A phenylalanine, the only aromatic residue of the site, sits on a helix of the protein GrpE from the Microgenomates group. Beyond it the helix runs from hydrophobic residues to charged ones, and nearby strands and loops complete the surface. The binder is a nanobody, numbered sequentially along its chain, as is the target. All structures and binding outcomes here are computational estimates, and none has been measured.

Target sequence: MSKTKPIPNLDQSVKIAELEDKLKRSLADYINLQNRIEREKESFVFLITVSIIAKLLEALDDFELAQSHLQDKGLEMAITKFKSTLSSFGLTPIDALGKDFDPATMECLEAASGAKNKVLSIRKAGYLLNNQCLRPAGVVVGQDLDTKSNTQPS

Starting nanobody: QVQLVESGGGSVQAGGSLRLSCAASGNTSSIYAMGWFRQAPGKEREGVAALSTKTGTPYYADSVKGRFTVSLDNAKNTVYLQMNSLKPEDTALYYCAAMRVALKDYLLIPFLYDYWGQGTQVTVSA

At the start, the binder's CDR3 lies against the target's helix from F46 to E58, and its A102 makes a backbone hydrogen bond with the target's strand residue L134. CDR1 and CDR2 reach the area around the target's P136. Each step mutates the template, meaning the best design so far.

## Step 1

What follows from A33G/T55S/K104Q/F111L, spread over all three CDRs?

The modelled interface is essentially unchanged, and the template stays. The first three positions have little or no contact with the target. L111 keeps the phenylalanine's packing on the target's L47 and I48, though it no longer reaches S51. Elsewhere, binder Y32 gains a hydrogen bond to the target's E107 while binder K54 and V101 lose some packing, so gains and losses may cancel.

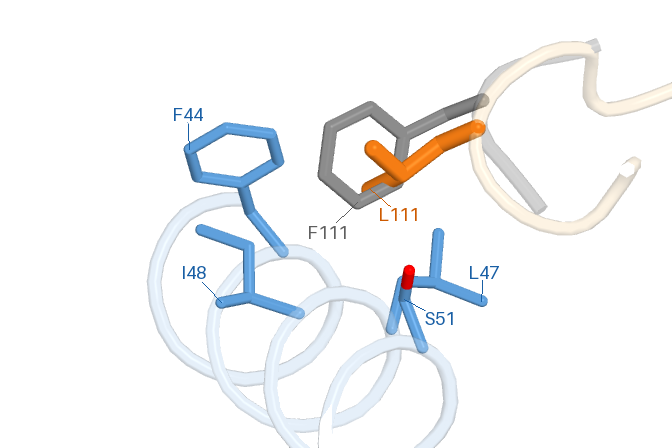
F111L beside the target's L47, I48 and S51, with the old side chain gray, the new one orange and target residues blue. The close-ups each come from a single predicted structure, whose polar contacts are dashed; the discussion ignores those that don't recur across predictions.

## Step 2

How does Y106L, in CDR3, affect the complex?

It is predicted to destabilize it. The tyrosine rests on the target's F46 and L47, whereas the leucine variant cannot be placed with confidence. Leucine is hydrophobic too, so the ring's reach or flat shape probably matters here.

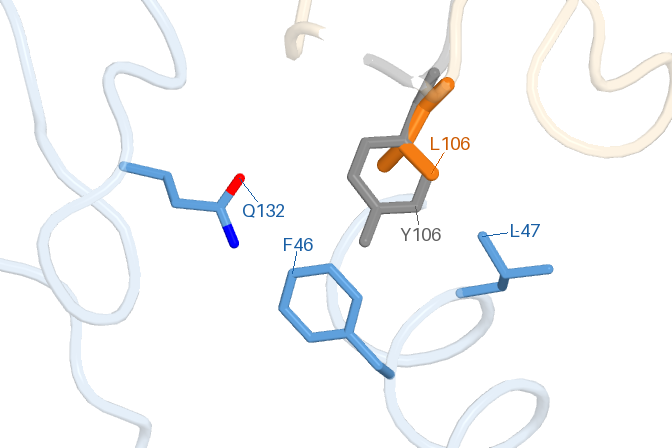
Y106L near the target's F46, L47 and Q132.

## Step 3

What happens with N27Q/Y32F in CDR1 and L103A/F111Y in CDR3?

The modelled interface deteriorates sharply, leaving no reliable pose. Y32F removes the hydroxyl available for hydrogen bonding to the target's K124. L103A strips most of a side chain that packs on the target's F46, V50, Q132 and L134, and F111Y adds a hydroxyl near hydrophobic residues. Any of these could contribute, while N27 has no steady contact to lose.

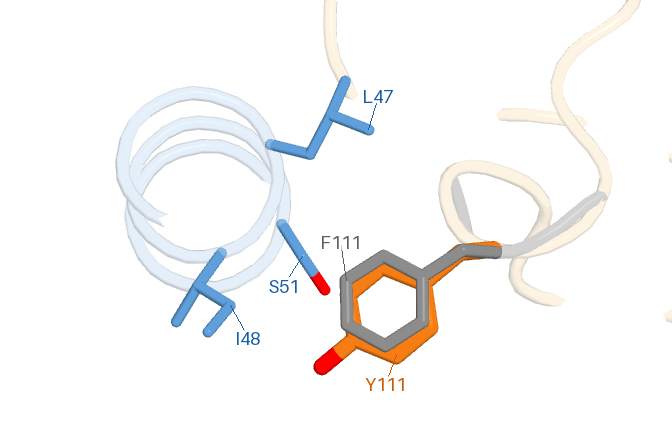
F111Y laid onto the earlier pose, by the target's L47, I48 and S51.

## Step 4

And T55S in CDR2 with D105G/I109V/F111I in CDR3?

Predicted stability stays about level, so nothing is carried forward. Positions 55 and 105 contribute little direct contact. V109 still packs on the target's L47, and I111 trades the target's I48 and S51 for F44 while keeping L47. In this combination, smaller hydrophobic side chains seem to cover the helix adequately.

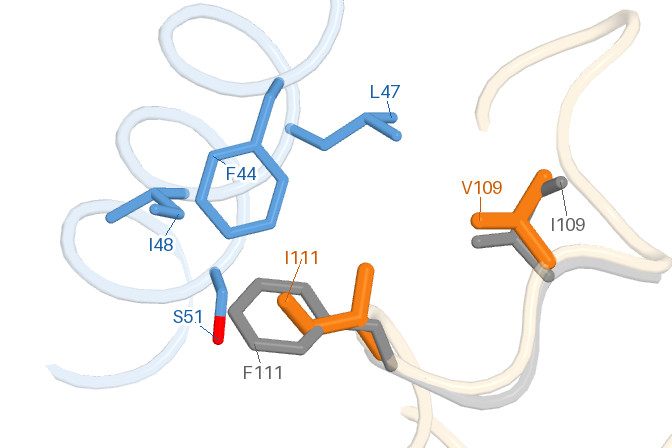
F111I and I109V by the target's F44, L47, I48 and S51.

## Step 5

What does L103M do in CDR3?

The modelled interface improves, and this variant becomes the template. Methionine touches the same target residues as leucine: F46, V50, Q132 and L134. The contacts alone therefore do not explain the gain, though a flexible, unbranched chain may settle more comfortably between helix and strand.

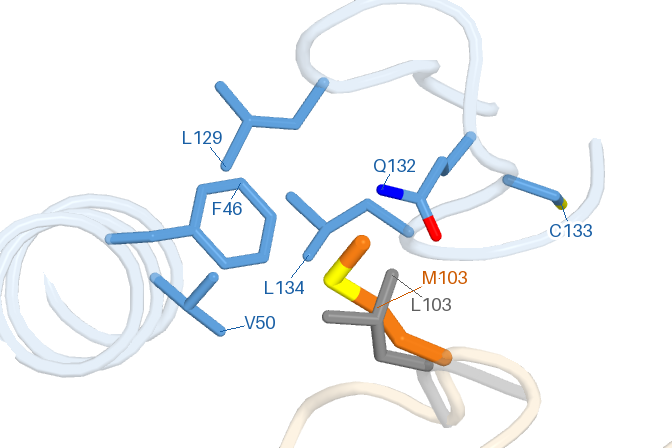
L103M among the target's F46, V50, Q132 and L134.

## Step 6

How does the template respond to S29Y in CDR1 plus A102L/M103S/I109M in CDR3?

The set is predicted to destabilize the complex severely, and no dependable pose emerges. M103S puts a small polar group in a largely hydrophobic spot. A102L adds bulk where the binder's backbone pairs with the target's L134. S29, with its backbone hydrogen bond to the target's K124, and I109, lying on L47, change too, so no single cause can be assigned.

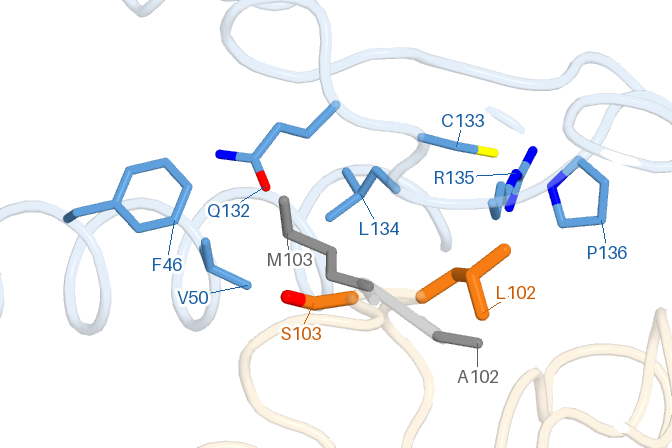
M103S and A102L laid onto the earlier pose, near the target's F46, V50 and L134.

## Step 7

What comes of S29I/K54V/L112I/Y115M, touching every CDR?

A steep deterioration of the modelled interface follows, with the binder's placement uncertain. Binder K54 packs on the target's E107 and P136, which a short valine may not reach. L112I moves a branch closer to the backbone, perhaps upsetting the fit on the target's L47, V50 and S51. The mutations at 29 and 115, near the target's K124 and E58 respectively, may also play a part.

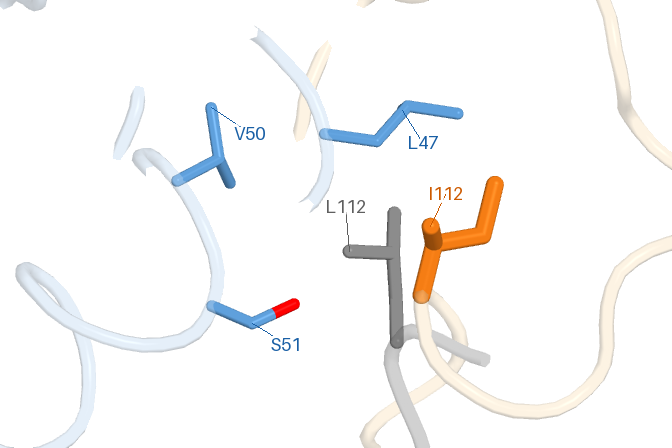
L112I facing the target's L47, V50 and S51.

## Step 8

What is the effect of Y32Q/K54R/R100K/Y106F, again across the three CDRs?

The complex is predicted to be strongly destabilized, and no trustworthy pose is found. Y32Q removes a ring that lies on the target's R135 and P136. The others look conservative, but R100K changes the geometry available for the salt bridge to the target's E58, K54R enlarges a contact residue, and Y106F drops a hydroxyl. Their effects cannot be separated.

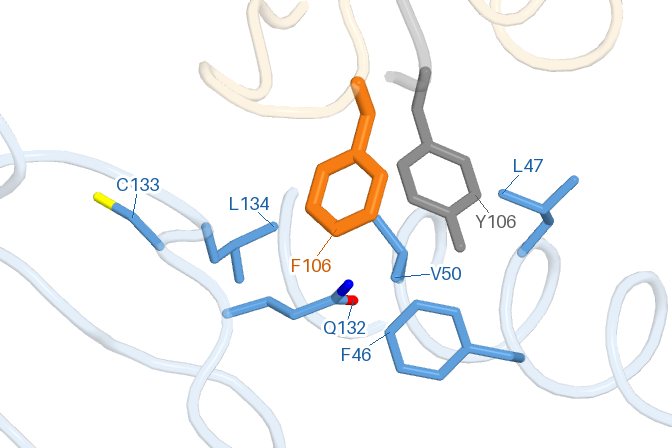
Y106F near the target's F46, L47 and V50.

## Step 9

Where does D114H, late in CDR3, lead?

The modelled interface deteriorates. Aspartate forms a salt bridge with the target's K55, whereas histidine only packs against A54 and K55. Binder Y115 gains a hydrogen bond to the target's E58, but Y32 loses its bond to the target's K124. In this setting, the new contacts apparently fail to repay the losses.

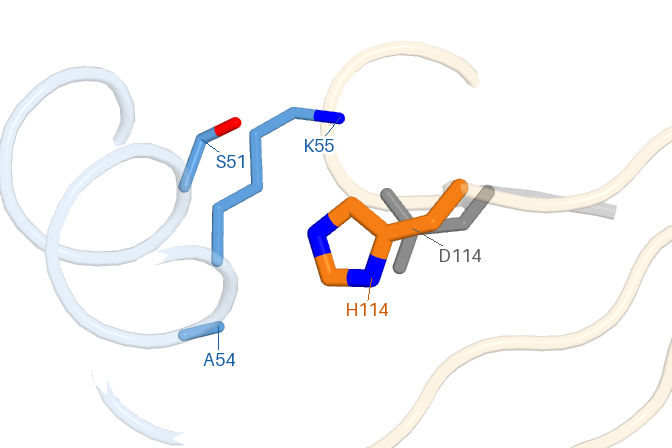
D114H by the target's S51, A54 and K55.

## Step 10

What about F111I alone in CDR3?

This mutation is predicted to destabilize the complex greatly. Isoleucine keeps contact with the target's I48 and makes a backbone hydrogen bond to S51, but leaves L47. Binder Y32 again loses its bond to the target's K124. Since I111 keeps L47 in step 4 and is tolerated there, its effect seems to depend on the surrounding residues.

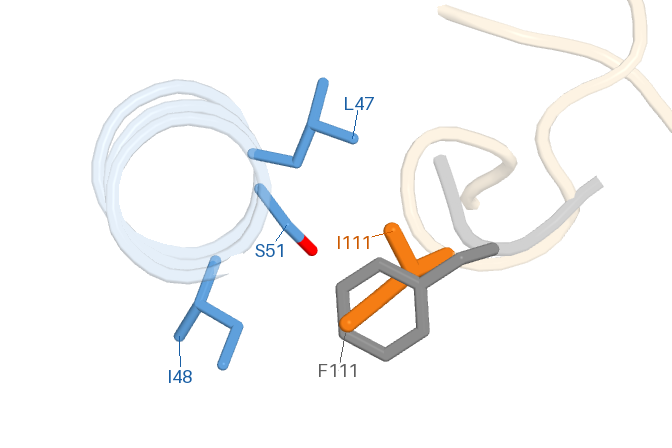
F111I against the target's L47, I48 and S51.

## Step 11

How do Y32N in CDR1 and I109A/F111W/D114E in CDR3 fare together?

The modelled interface deteriorates drastically, and the binder finds no convincing position. Y32N gives up the ring on the target's R135 and P136, while I109A shortens a side chain lying on L47. Tryptophan may crowd the helix, and glutamate moves the charge that pairs with the target's K55. The loss could come from any of them.

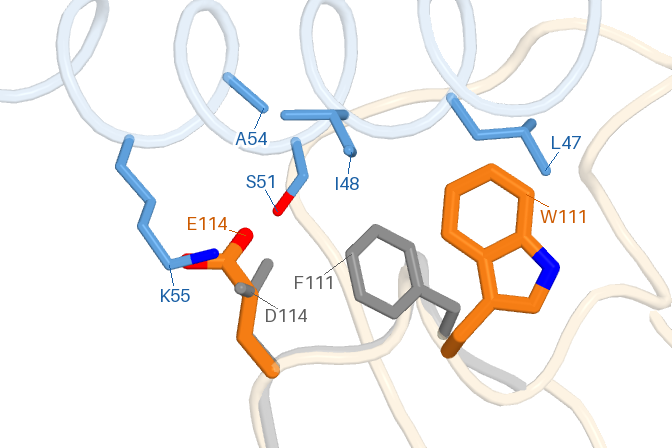
F111W and D114E laid onto the earlier pose, along the target's L47, I48, S51 and K55.

## Step 12

What results from R100F/Y106S/I109V/L112D, all in CDR3?

Heavy destabilization is predicted, without a credible pose. Phenylalanine cannot replace arginine's salt bridge to the target's E58. The other mutations all shrink or polarize side chains that cover the target's L47, with L112D introducing a charge. Both hydrophobic and electrostatic contacts probably suffer.

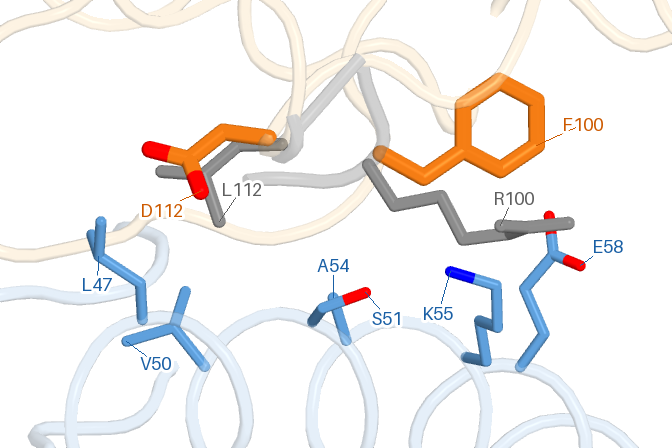
R100F and L112D laid onto the earlier pose, by the target's L47, V50, S51 and E58.

## Step 13

What does the CDR3 combination M99R/M103L/F111I/D114H bring?

It is predicted to stabilize the complex, and it becomes the template. H114 gives up the salt bridge but hydrogen bonds to both the side chain and backbone of the target's S51, packing on S51 and K55. I111 also bonds to S51 through its backbone, and the restored L103 packs on the target's F46, V50 and Q132. Binder Y32 switches from the target's K124 to E107, V101 gains the target's V50, and Y115 bonds to E58.

R99 has no steady target contact. F111I and D114H each do harm alone, so the gain plausibly reflects a joint resettling of the loop, and no single mutation can be credited.

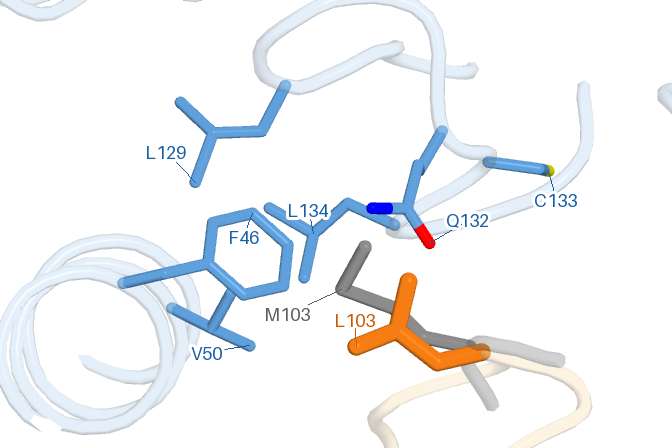
M103L near the target's F46, V50, Q132 and L134.

## Step 14

What happens when CDR3 receives R100N/A102V/I109W/H114E?

The modelled interface deteriorates markedly, and no pose is well supported. R100N removes the charge paired with the target's E58, and H114E replaces the ring bonded to S51. A102V may crowd the backbone pairing with the target's L134, while I109W adds bulk at a position that only grazes L47. The causes remain entangled.

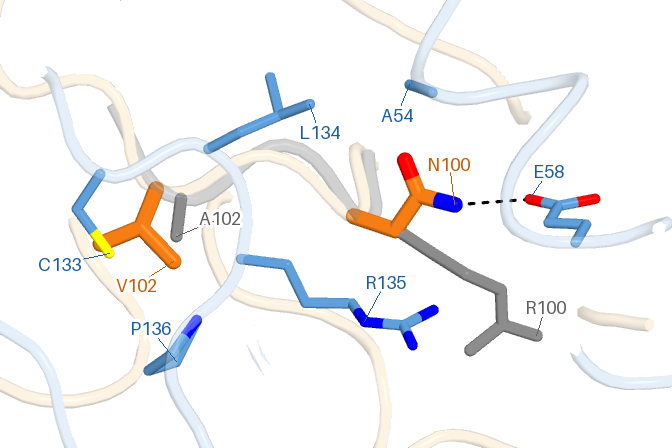
A102V and R100N near the target's E58 and L134.

## Step 15

How does L112D behave on its own in CDR3?

A large destabilization of the complex is predicted. Aspartate remains against the target's L47 and V50 and even hydrogen bonds to the backbone of S51. However, a carboxylate on this hydrophobic surface probably pays dearly for shedding water. Binder H114 also loses part of its hold on the target's S51, and Y115 its bond to E58.

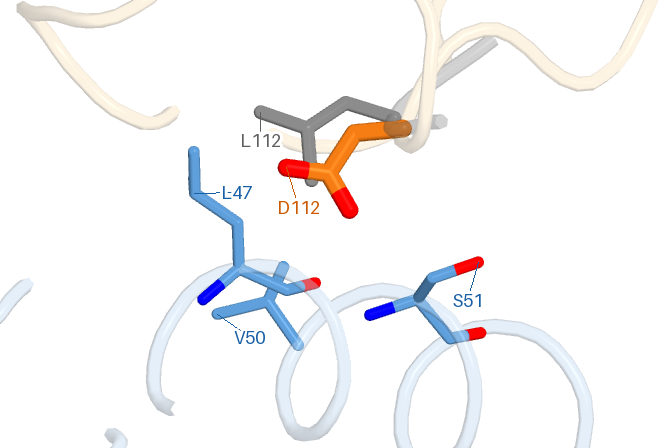
L112D on the target's L47, V50 and S51.

## Step 16

What follows from S30T/Y32K in CDR1 and Y106R/H114K in CDR3?

The modelled interface deteriorates badly, and the binder adopts a different pose. Positions 30 and 32 lose their hydrogen bonds to the target's K124 and E107. R106 leaves the target's L47 for a salt bridge with E110 and a bond to the backbone of A111, while K114 leaves S51 for E107. The added positive charges may favor this acidic region, but the new pairings do not compensate.

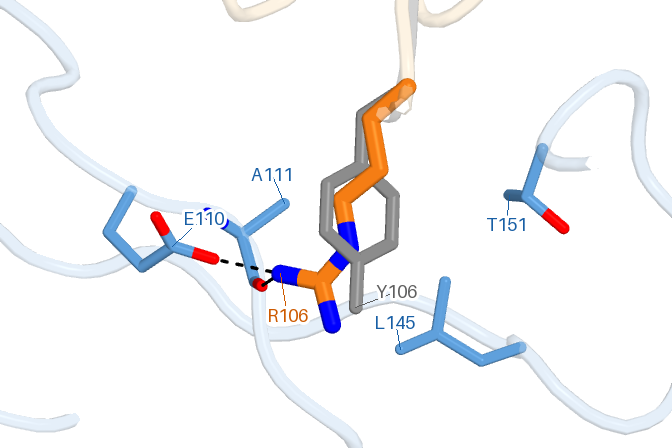
Y106R by the target's E110 and A111, with the old binder laid onto the new pose.

## Step 17

What does D105G alone do in CDR3?

The modelled interface holds roughly steady, and the template is kept. Neither aspartate nor glycine contacts the target consistently, which probably explains the tolerance. Binder L103 loses its packing on the target's V50 at little apparent cost.

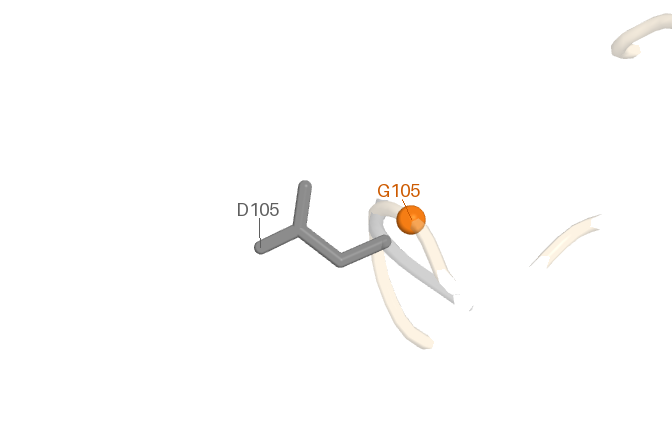
D105G, with no target residue close enough to be drawn.

## Step 18

What is the effect of I111R in CDR3?

Arginine is predicted to destabilize the complex substantially. It keeps the backbone hydrogen bond to the target's S51 and adds packing on I48, so the contacts do not account for the drop. A charge beside the helix's hydrophobic residues is one possible reason.

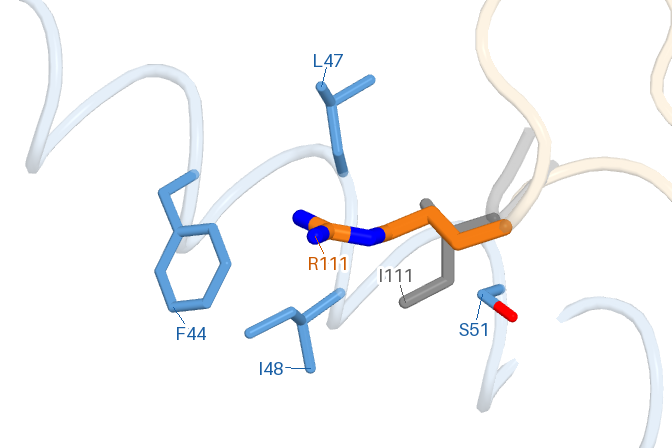
I111R near the target's F44, L47, I48 and S51.

## What the target wants

The best design is the template from step 13, which differs from the start by M99R/F111I/D114H. Its modelled interface is much improved over the starting one, although the prediction is only moderately confident.

Final nanobody: QVQLVESGGGSVQAGGSLRLSCAASGNTSSIYAMGWFRQAPGKEREGVAALSTKTGTPYYADSVKGRFTVSLDNAKNTVYLQMNSLKPEDTALYYCAARRVALKDYLLIPILYHYWGQGTQVTVSA

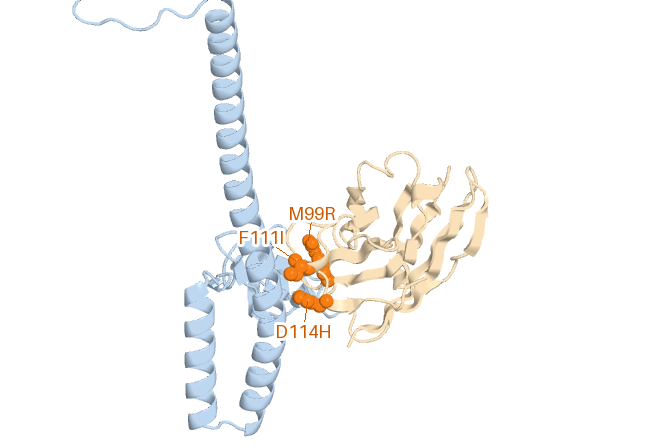
The final complex, with the target pale blue, the binder pale orange and side chains that differ from the start as orange spheres.

The predictions favor hydrophobic cover for the target's F46, L47 and V50, supplied by the binder's V101, leucine or methionine at 103, tyrosine at 106 and leucine at 112. Binder A102 pairs its backbone with the target's L134, and larger residues there appear only in unsuccessful combinations.

Around this core, the models favor polar partners: binder R100 and Y115 for the target's E58, S30 for K124, Y32 for E107, and K54 for the backbone of the target's M106. Isoleucine at 111 and histidine at 114 engage the target's S51, but they bring a predicted gain only within the final combination.

The predictions argue against aspartate at 112, arginine at 111, leucine at 106, and replacing several contact residues with positive charges at once. Position 105, which makes no steady contact, appears to have more freedom.